Side-chain edits to an antibody Fv against a jacalin-type lectin domain

The target was a jacalin-type lectin domain-containing protein from unclassified Acidobacteriota, possibly a single domain of it. No experiments stand behind this account: structures and outcomes alike were computed.

Target: MQAQHHVPAATILSNWSDDPWTNGVQVDRMEDMEKLVVRTWNSIYEITIIEGRSGEILVRGGQFFPELTPARLTGATIGGCFCKMRGIYTGFRMEINANGQRTVTTPVRSIGILA

Starting design: VH: QVQLQESGPGLVKPSETLSLTCTVSGGSISNEDYSWGWIRQPPGKGLEWIGSIYGDGITYYNPSLKSRVTISVDTSKNQFSLKMNSMTAADTAVYYCARLEFVLSSVVENFLTPAIDYWGQGTLVTVSS VL: QSALTQPPSVSGAPGQRVAISCTGSSANIVDVMIVHWYQQLPRTAPKLLIYGASSRASGVPDRFSGSQSGTSASLVITGLQPEDEADYFCQSVDFSAEAQVFGTGTKVTVL

Computed backbone of the complex, before any changes:
Amino acid sequence: MQAQHHVPAATILSNWSDDPWTNGVQVDRMEDMEKLVVRTWNSIYEITIIEGRSGEILVRGGQFFPELTPARLTGATIGGCFCKMRGIYTGFRMEINANGQRTVTTPVRSIGILA
Amino acid sequence: QVQLQESGPGLVKPSETLSLTCTVSGGSISNEDYSWGWIRQPPGKGLEWIGSIYGDGITYYNPSLKSRVTISVDTSKNQFSLKMNSMTAADTAVYYCARLEFVLSSVVENFLTPAIDYWGQGTLVTVSS
Amino acid sequence: QSALTQPPSVSGAPGQRVAISCTGSSANIVDVMIVHWYQQLPRTAPKLLIYGASSRASGVPDRFSGSQSGTSASLVITGLQPEDEADYFCQSVDFSAEAQVFGTGTKVTVL
Repeated sequence: MQAQHHVPAATILSNWSDDPWTNGVQVDRMEDMEKLVVRTWNSIYEITIIEGRSGEILVRGGQFFPELTPARLTGATIGGCFCKMRGIYTGFRMEINANGQRTVTTPVRSIGILA
Repeated sequence: QVQLQESGPGLVKPSETLSLTCTVSGGSISNEDYSWGWIRQPPGKGLEWIGSIYGDGITYYNPSLKSRVTISVDTSKNQFSLKMNSMTAADTAVYYCARLEFVLSSVVENFLTPAIDYWGQGTLVTVSS
Repeated sequence: QSALTQPPSVSGAPGQRVAISCTGSSANIVDVMIVHWYQQLPRTAPKLLIYGASSRASGVPDRFSGSQSGTSASLVITGLQPEDEADYFCQSVDFSAEAQVFGTGTKVTVL
């Protein structure tokens, strides 16, 4: 049985001191060809893991990826002030590199892991 | 070795706009591994991050200054620039341009934060009537 | 914006150990766990000393060390030398402000 992994919505303010890094996923710990549906404030992104350790993905969604696009997930960030590498976390923005172009999404609201 | 050099006026009148340029040599401003920043230091006081920009134009600002700051990049000249509107005496400071590299934490796995590994020499900007 | 608080000054004789604390004023600042340190000699630009809490930048003597525990970080100088007399700043991030922040600065005096 493969349950969809739900990452609960959390504020950034609670993750640092009390519940570190439990409100997201590390794609470097996921299996190849696993799929994510990531909802941001503005958009929905479909992500397929190609090689998680390197952050190699296929992504489709939002204005930036109208078609399935090879890309690299750099990680989770906010305000350009840090990067949690290969992570996708609620309350944080995704940084995605494709074709030499950096895309930074609106904050992630929810993450679904598909079977 | 990367070198950073600030240029611009040392004196600005109150309410006017500061305009500074940083010229990067010994490395490319387009290198995706780095961002380029402005930091200021009032005389005898501490440091304040103003903002940072990547070669592709993605820009981040200190929210306390965001309403009056614009940072831009010119990759053809290997330069980036700061404009700050509505200058007051409180804005008198040494202004540094800087290169930022996201570096790995020894404490939190997979966690990078920006460190400033190269600083310009700094330029004093005085705001005076 | 939340500031990182440092003691205004510390002093020690040559050969002694001094420690500089860096403490976040906000309980939600990730910055307290991941701190960079800069040394600023008189009338010069700062230079990177310690990054990622405990890693020394190139050319930095091993008498400088950094550590971090919980909500605070520490820079330790052992075998204090006259040339270590400078201002020292910690730097990190404030998540709630979405800003990079510097500590208030510590002047090290060599007696």

Numbering runs sequentially along each chain, without an antibody numbering scheme. Binder residues are marked VH or VL, and unmarked residues belong to the target.

In the starting model, CDR-H3 lay along the target strand from C81 to M85, making backbone hydrogen bonds to C83, K84 and M85. VH F111 packed against W21 and F82, and VH P114 against C81. VH E32, VH Y54 and VH D56 gathered around R102, while VH Y60 covered the G79–G80 loop. CDR-L3 added contacts with W16, I78, C81 and F82. This design served as the first lead.

1. The predicted affinity conferred by VH Y60->A/VL N28->D trailed far behind that of the current lead, which was kept. In CDR-H2, VH Y60 had lain over G79 and G80, and in CDR-L1, VL N28 had hydrogen-bonded to the L13 backbone. The variant could not be placed confidently. Glycines leave backbone exposed for a flat ring to cover, so losing the tyrosine was a plausible cause, though the paired edit may have contributed.

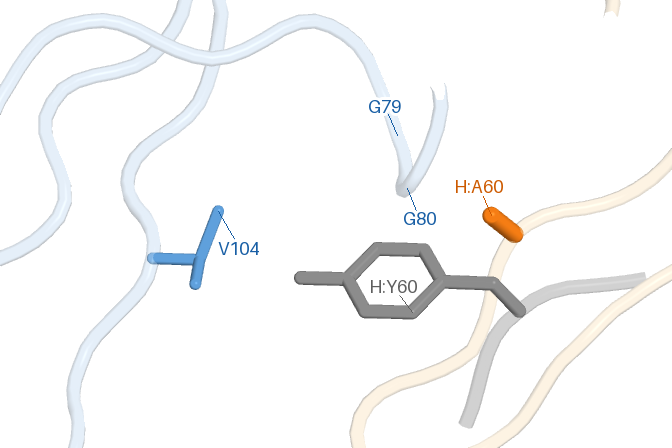
VH Y60->A near target G79, G80 and V104, with the old side chain gray, the new one orange and target residues blue. These views use one predicted model apiece and draw its polar contacts as dashes; the text follows the consensus of the predictions, so the two can differ.

2. Compared with the current lead, the binder carrying VH D56->Q showed a loss of predicted affinity and was set aside. The CDR-H2 aspartate had formed a salt bridge with R102, which neutral glutamine cannot do. No reliable pose emerged, but this single edit suggested that the charge pair helped anchor the binder.

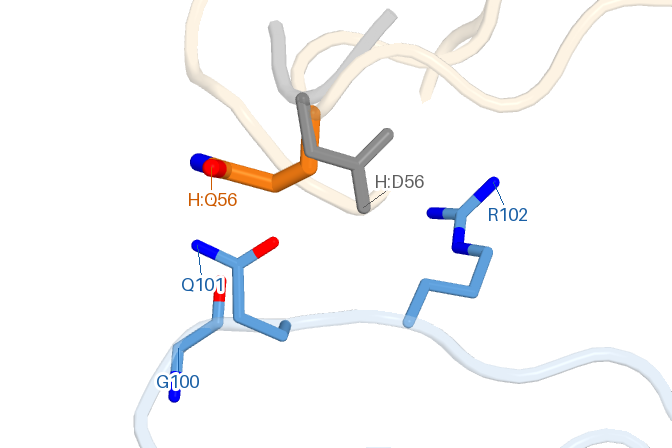
VH D56->Q beside target G100, Q101 and R102.

3. VH E32->R/VH F111->V probably made a better binder, according to the prediction, and became the current lead. In CDR-H1, VH E32 had made a backbone hydrogen bond to R102. The arginine bonded to N97 instead, despite bringing positive charge near R102. In CDR-H3, the valine kept the phenylalanine's contact with F82 but not with W21. Meanwhile, VH I58 came to rest on R102 and VH T113 on F82. A smaller side chain may have let the loop settle closer, although this step could not divide the credit.

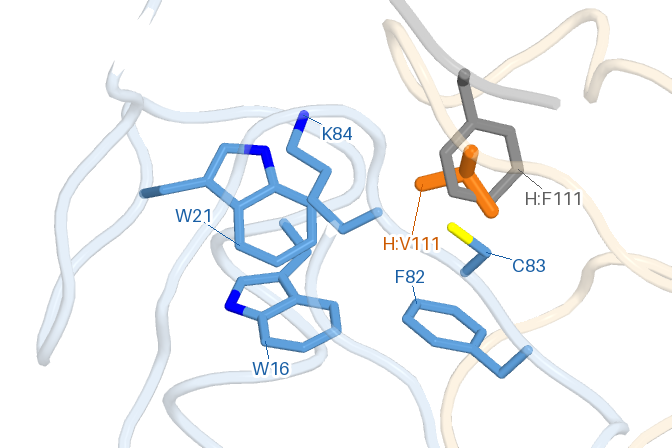
VH F111->V among target W16, W21, F82, C83 and K84.

4. With VL S26->R/VL D31->G, predicted binding held steady, and the current lead stayed. Neither CDR-L1 position touched the target consistently before or after, which probably explained why such different charges and sizes mattered so little.

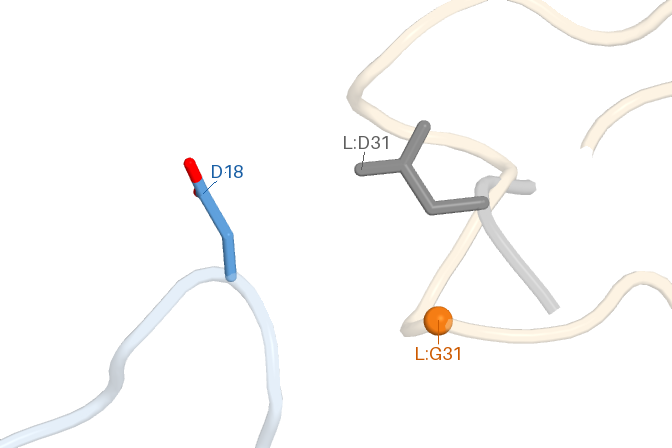
VL D31->G and target D18, with the old binder superimposed on the new pose.

5. The VH P114->A variant was predicted to bind far more tightly than the current lead and replaced it. The CDR-H3 proline had packed on C81. Alanine kept that contact and added a backbone-to-backbone hydrogen bond with the same residue. Proline lacks an amide hydrogen and restricts backbone shape, so removing it likely let the loop pair further along the target strand. The pose shifted, bringing VH V111 against K84 and VL V93 against F82.

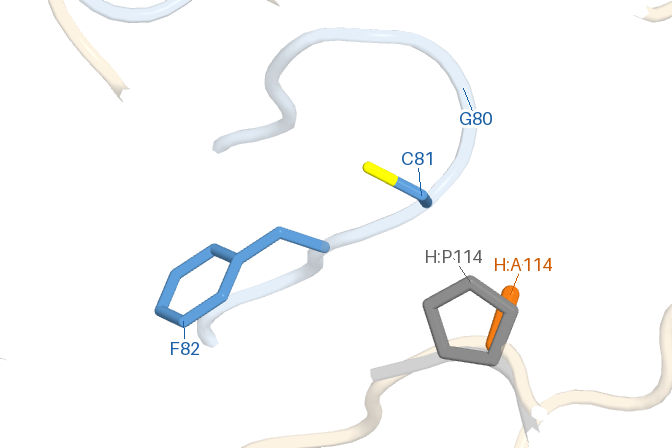
VH P114->A next to target G80, C81 and F82.

6. Against the current lead, VH L112->K likely tied on modelled binding and was not adopted. Like the leucine, the lysine bonded to the C83 backbone through its own and packed on M85. It also touched C83, and VH L104 gained contact with M85. The hydrocarbon stem of lysine could apparently stand in for leucine.

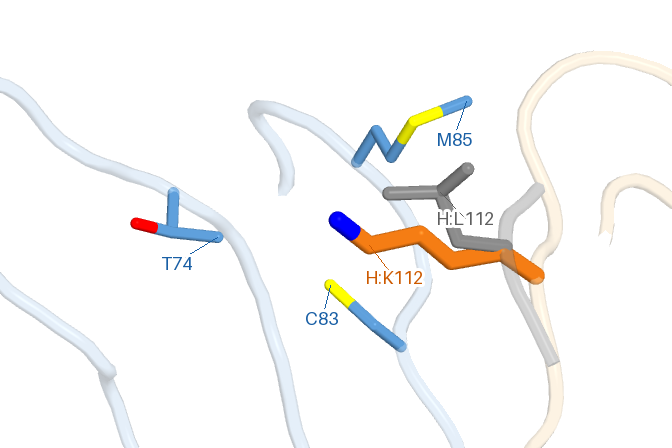
VH L112->K near target T74, C83 and M85.

7. The computed affinity conferred by VH R32->K/VH Y54->K roughly equalled that of the current lead, so neither edit was kept. In the lead, VH R32 bonded to the G100 backbone and made a backbone hydrogen bond to R102, whereas lysine only grazed R102. VH K54 packed on R102 as the tyrosine had, but placed a like charge beside it. The pose moved and VL V32 met P20, perhaps offsetting these costs.

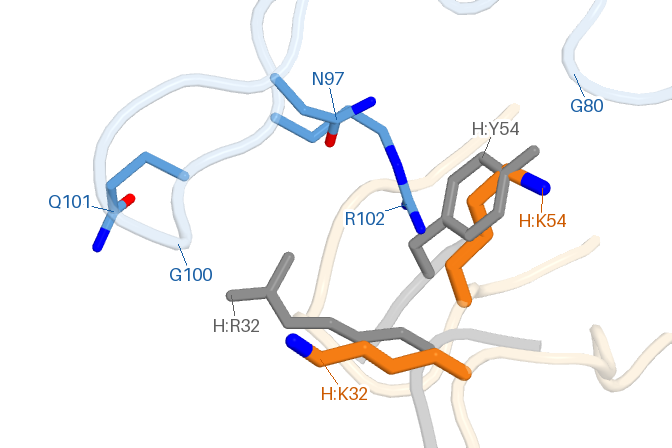
VH R32->K/VH Y54->K with target G80, N97, G100, Q101 and R102.

8. Relative to the current lead, the binder carrying VH E109->D showed essentially no change in predicted affinity, and the glutamate stayed. The shorter CDR-H3 side chain lost the salt bridge to R29, while the backbone hydrogen bond to K84 survived. In the shifted pose, VL V32 packed on P20 and W21. The bridge therefore seemed either dispensable or compensated.

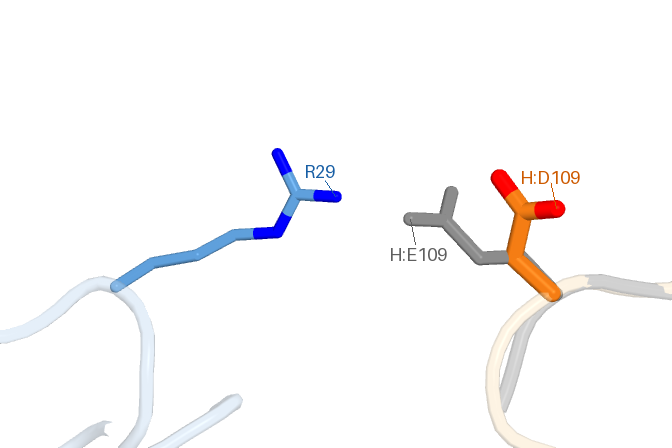
VH E109->D and target R29.

9. VH F102->A/VL N28->L was probably a neutral change in the model and was not carried forward. In CDR-H3, the phenylalanine had packed on C81 and F82, while alanine made no lasting contact. VL N28 had already drifted from the target, and leucine stayed clear too. Elsewhere, VH Y54 bonded to the G80 backbone and VL V32 touched W21, possibly making up for the missing ring.

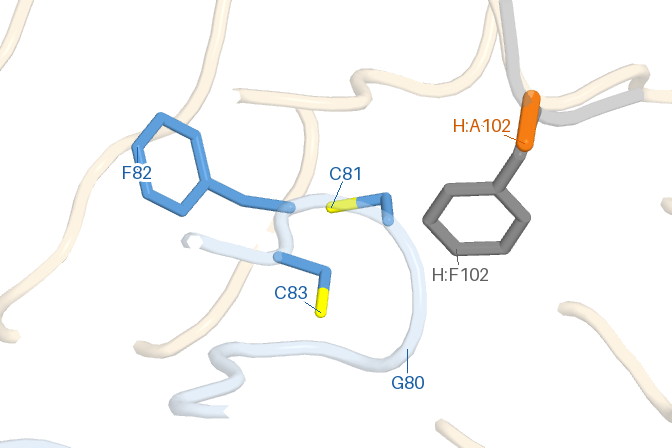
VH F102->A near target G80, C81, F82 and C83.

10. With VH F102->L/VH N110->D, predicted binding improved, and this variant became the current lead. The leucine retained contact with C81 but gave up F82. The CDR-H3 aspartate preserved the asparagine's backbone pairing and packing with M85 and added a salt bridge to R86. That bridge may have outweighed repulsion from nearby D28, but neither edit was tested alone.

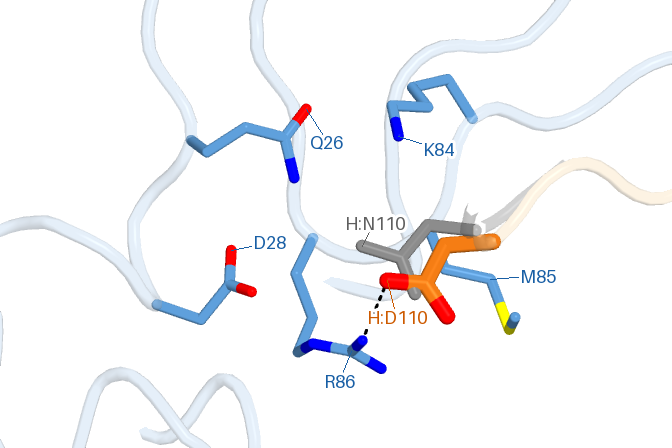
VH N110->D among target Q26, D28, K84, M85 and R86.

11. The VL V93->A/VL E98->L variant was expected to bind less tightly than the current lead and was dropped. In CDR-L3, the valine had packed on C81, whereas alanine only brushed C81 and F82. Leucine still touched I78 but could not make the glutamate's salt bridge to R93. VH I58 gained V104, while VH V111 lost K84. Thinner packing, the missing charge or both could have been responsible.

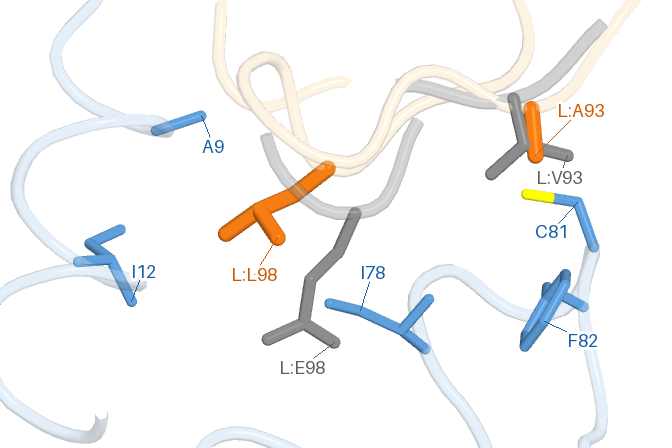
VL V93->A/VL E98->L near target I78, C81 and F82, with the old binder superimposed on the new pose.

12. Against the current lead, VH Y60->T/VL V93->D likely lost by a wide margin on predicted binding and was discarded. Threonine exchanged the ring's cover of G79 and G80 for a hydrogen bond to the G79 backbone. Aspartate left C81 for I78, putting charge against a nonpolar side chain. New packing of VH W49 on C81, VH Y54 on G80 and VH I58 on V104 evidently did not compensate. The large loss echoed step 1, although VH Y60 again changed with a partner.

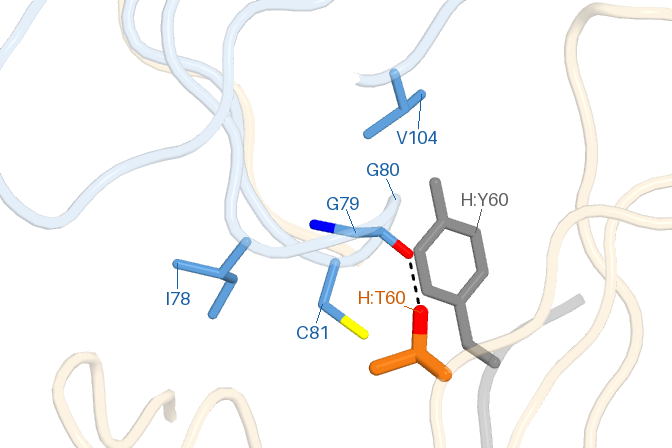
VH Y60->T near target I78, G79, G80, C81 and V104.

13. The predicted affinity conferred by VH V111->L/VH L112->S fell below that of the current lead, which stood. VH L111 touched W21, F82 and K84, just as the valine did by this stage. Serine kept the backbone bond to C83 but lost the packing on M85, though VH L104 picked up that residue. Since lysine had been tolerated here, serine may have been too short, or the bulkier VH L111 may have fitted less well.

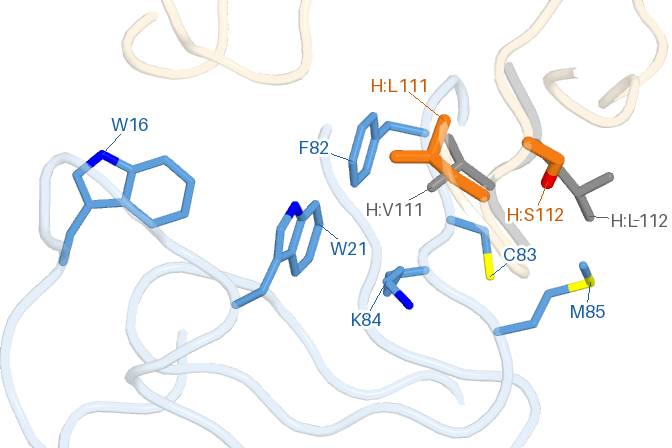
VH V111->L/VH L112->S with target W16, W21, F82, C83, K84 and M85.

14. Compared with the current lead, the binder carrying VH V111->F lost predicted affinity and was not kept. Both side chains packed on W21, F82 and K84, so the contacts did not explain the difference. Valine's compact, beta-branched shape may better suit an extended loop pairing with a strand. This lone reversal supported a contribution from valine in step 3, albeit in a later background.

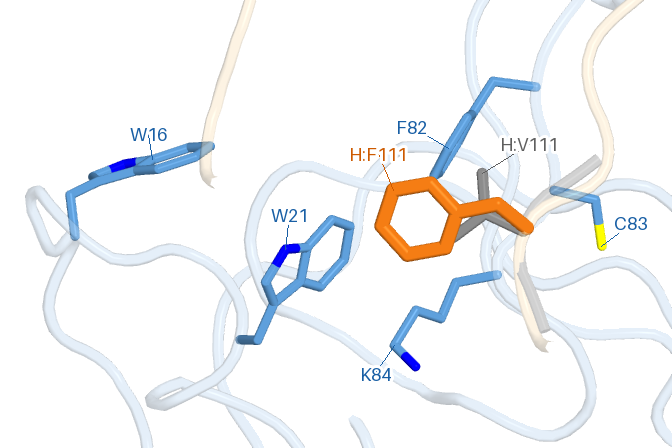
VH V111->F among target W16, W21, F82, C83 and K84.

The best design overall came from step 10 and carried VH E32->R/VH F102->L/VH N110->D/VH F111->V/VH P114->A, with VL unchanged. It was predicted to bind far better than the starting design, through a confidently modelled interface.

Final design: VH: QVQLQESGPGLVKPSETLSLTCTVSGGSISNRDYSWGWIRQPPGKGLEWIGSIYGDGITYYNPSLKSRVTISVDTSKNQFSLKMNSMTAADTAVYYCARLELVLSSVVEDVLTAAIDYWGQGTLVTVSS VL: QSALTQPPSVSGAPGQRVAISCTGSSANIVDVMIVHWYQQLPRTAPKLLIYGASSRASGVPDRFSGSQSGTSASLVITGLQPEDEADYFCQSVDFSAEAQVFGTGTKVTVL

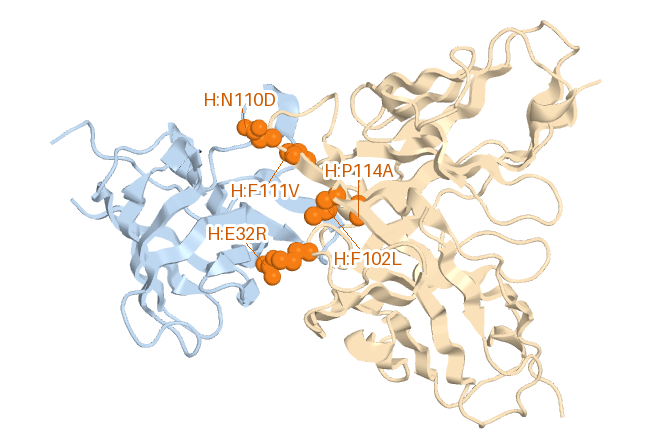
The final complex, with the target pale blue, the binder pale orange and side chains that differ from the start as orange spheres.

For this target, the predictions favored a CDR-H3 that paired its backbone with C81, C83 and M85. The clearest preferences were alanine over proline at VH 114 and compact valine over phenylalanine at VH 111. A side chain long enough to reach M85 seemed useful at VH 112, and no aromatic ring appeared necessary at VH 102.

Around that strand, the models favored aspartate at VH 56 facing R102. Paired edits also pointed, less firmly, to an aromatic ring at VH 60 over G79 and G80, a nonpolar side chain at VL 93 on C81, and acids at VH 110 and VL 98 facing R86 and R93. Arginine at VH 32 was carried along without separate evidence of benefit, and the edits tried at VH 109, VL 26 and VL 31 made little difference. The predictions argued for avoiding proline in the pairing segment, bulk at VH 111 and loss of the VH 56 charge, and probably also small residues at VH 60 and charge at VL 93.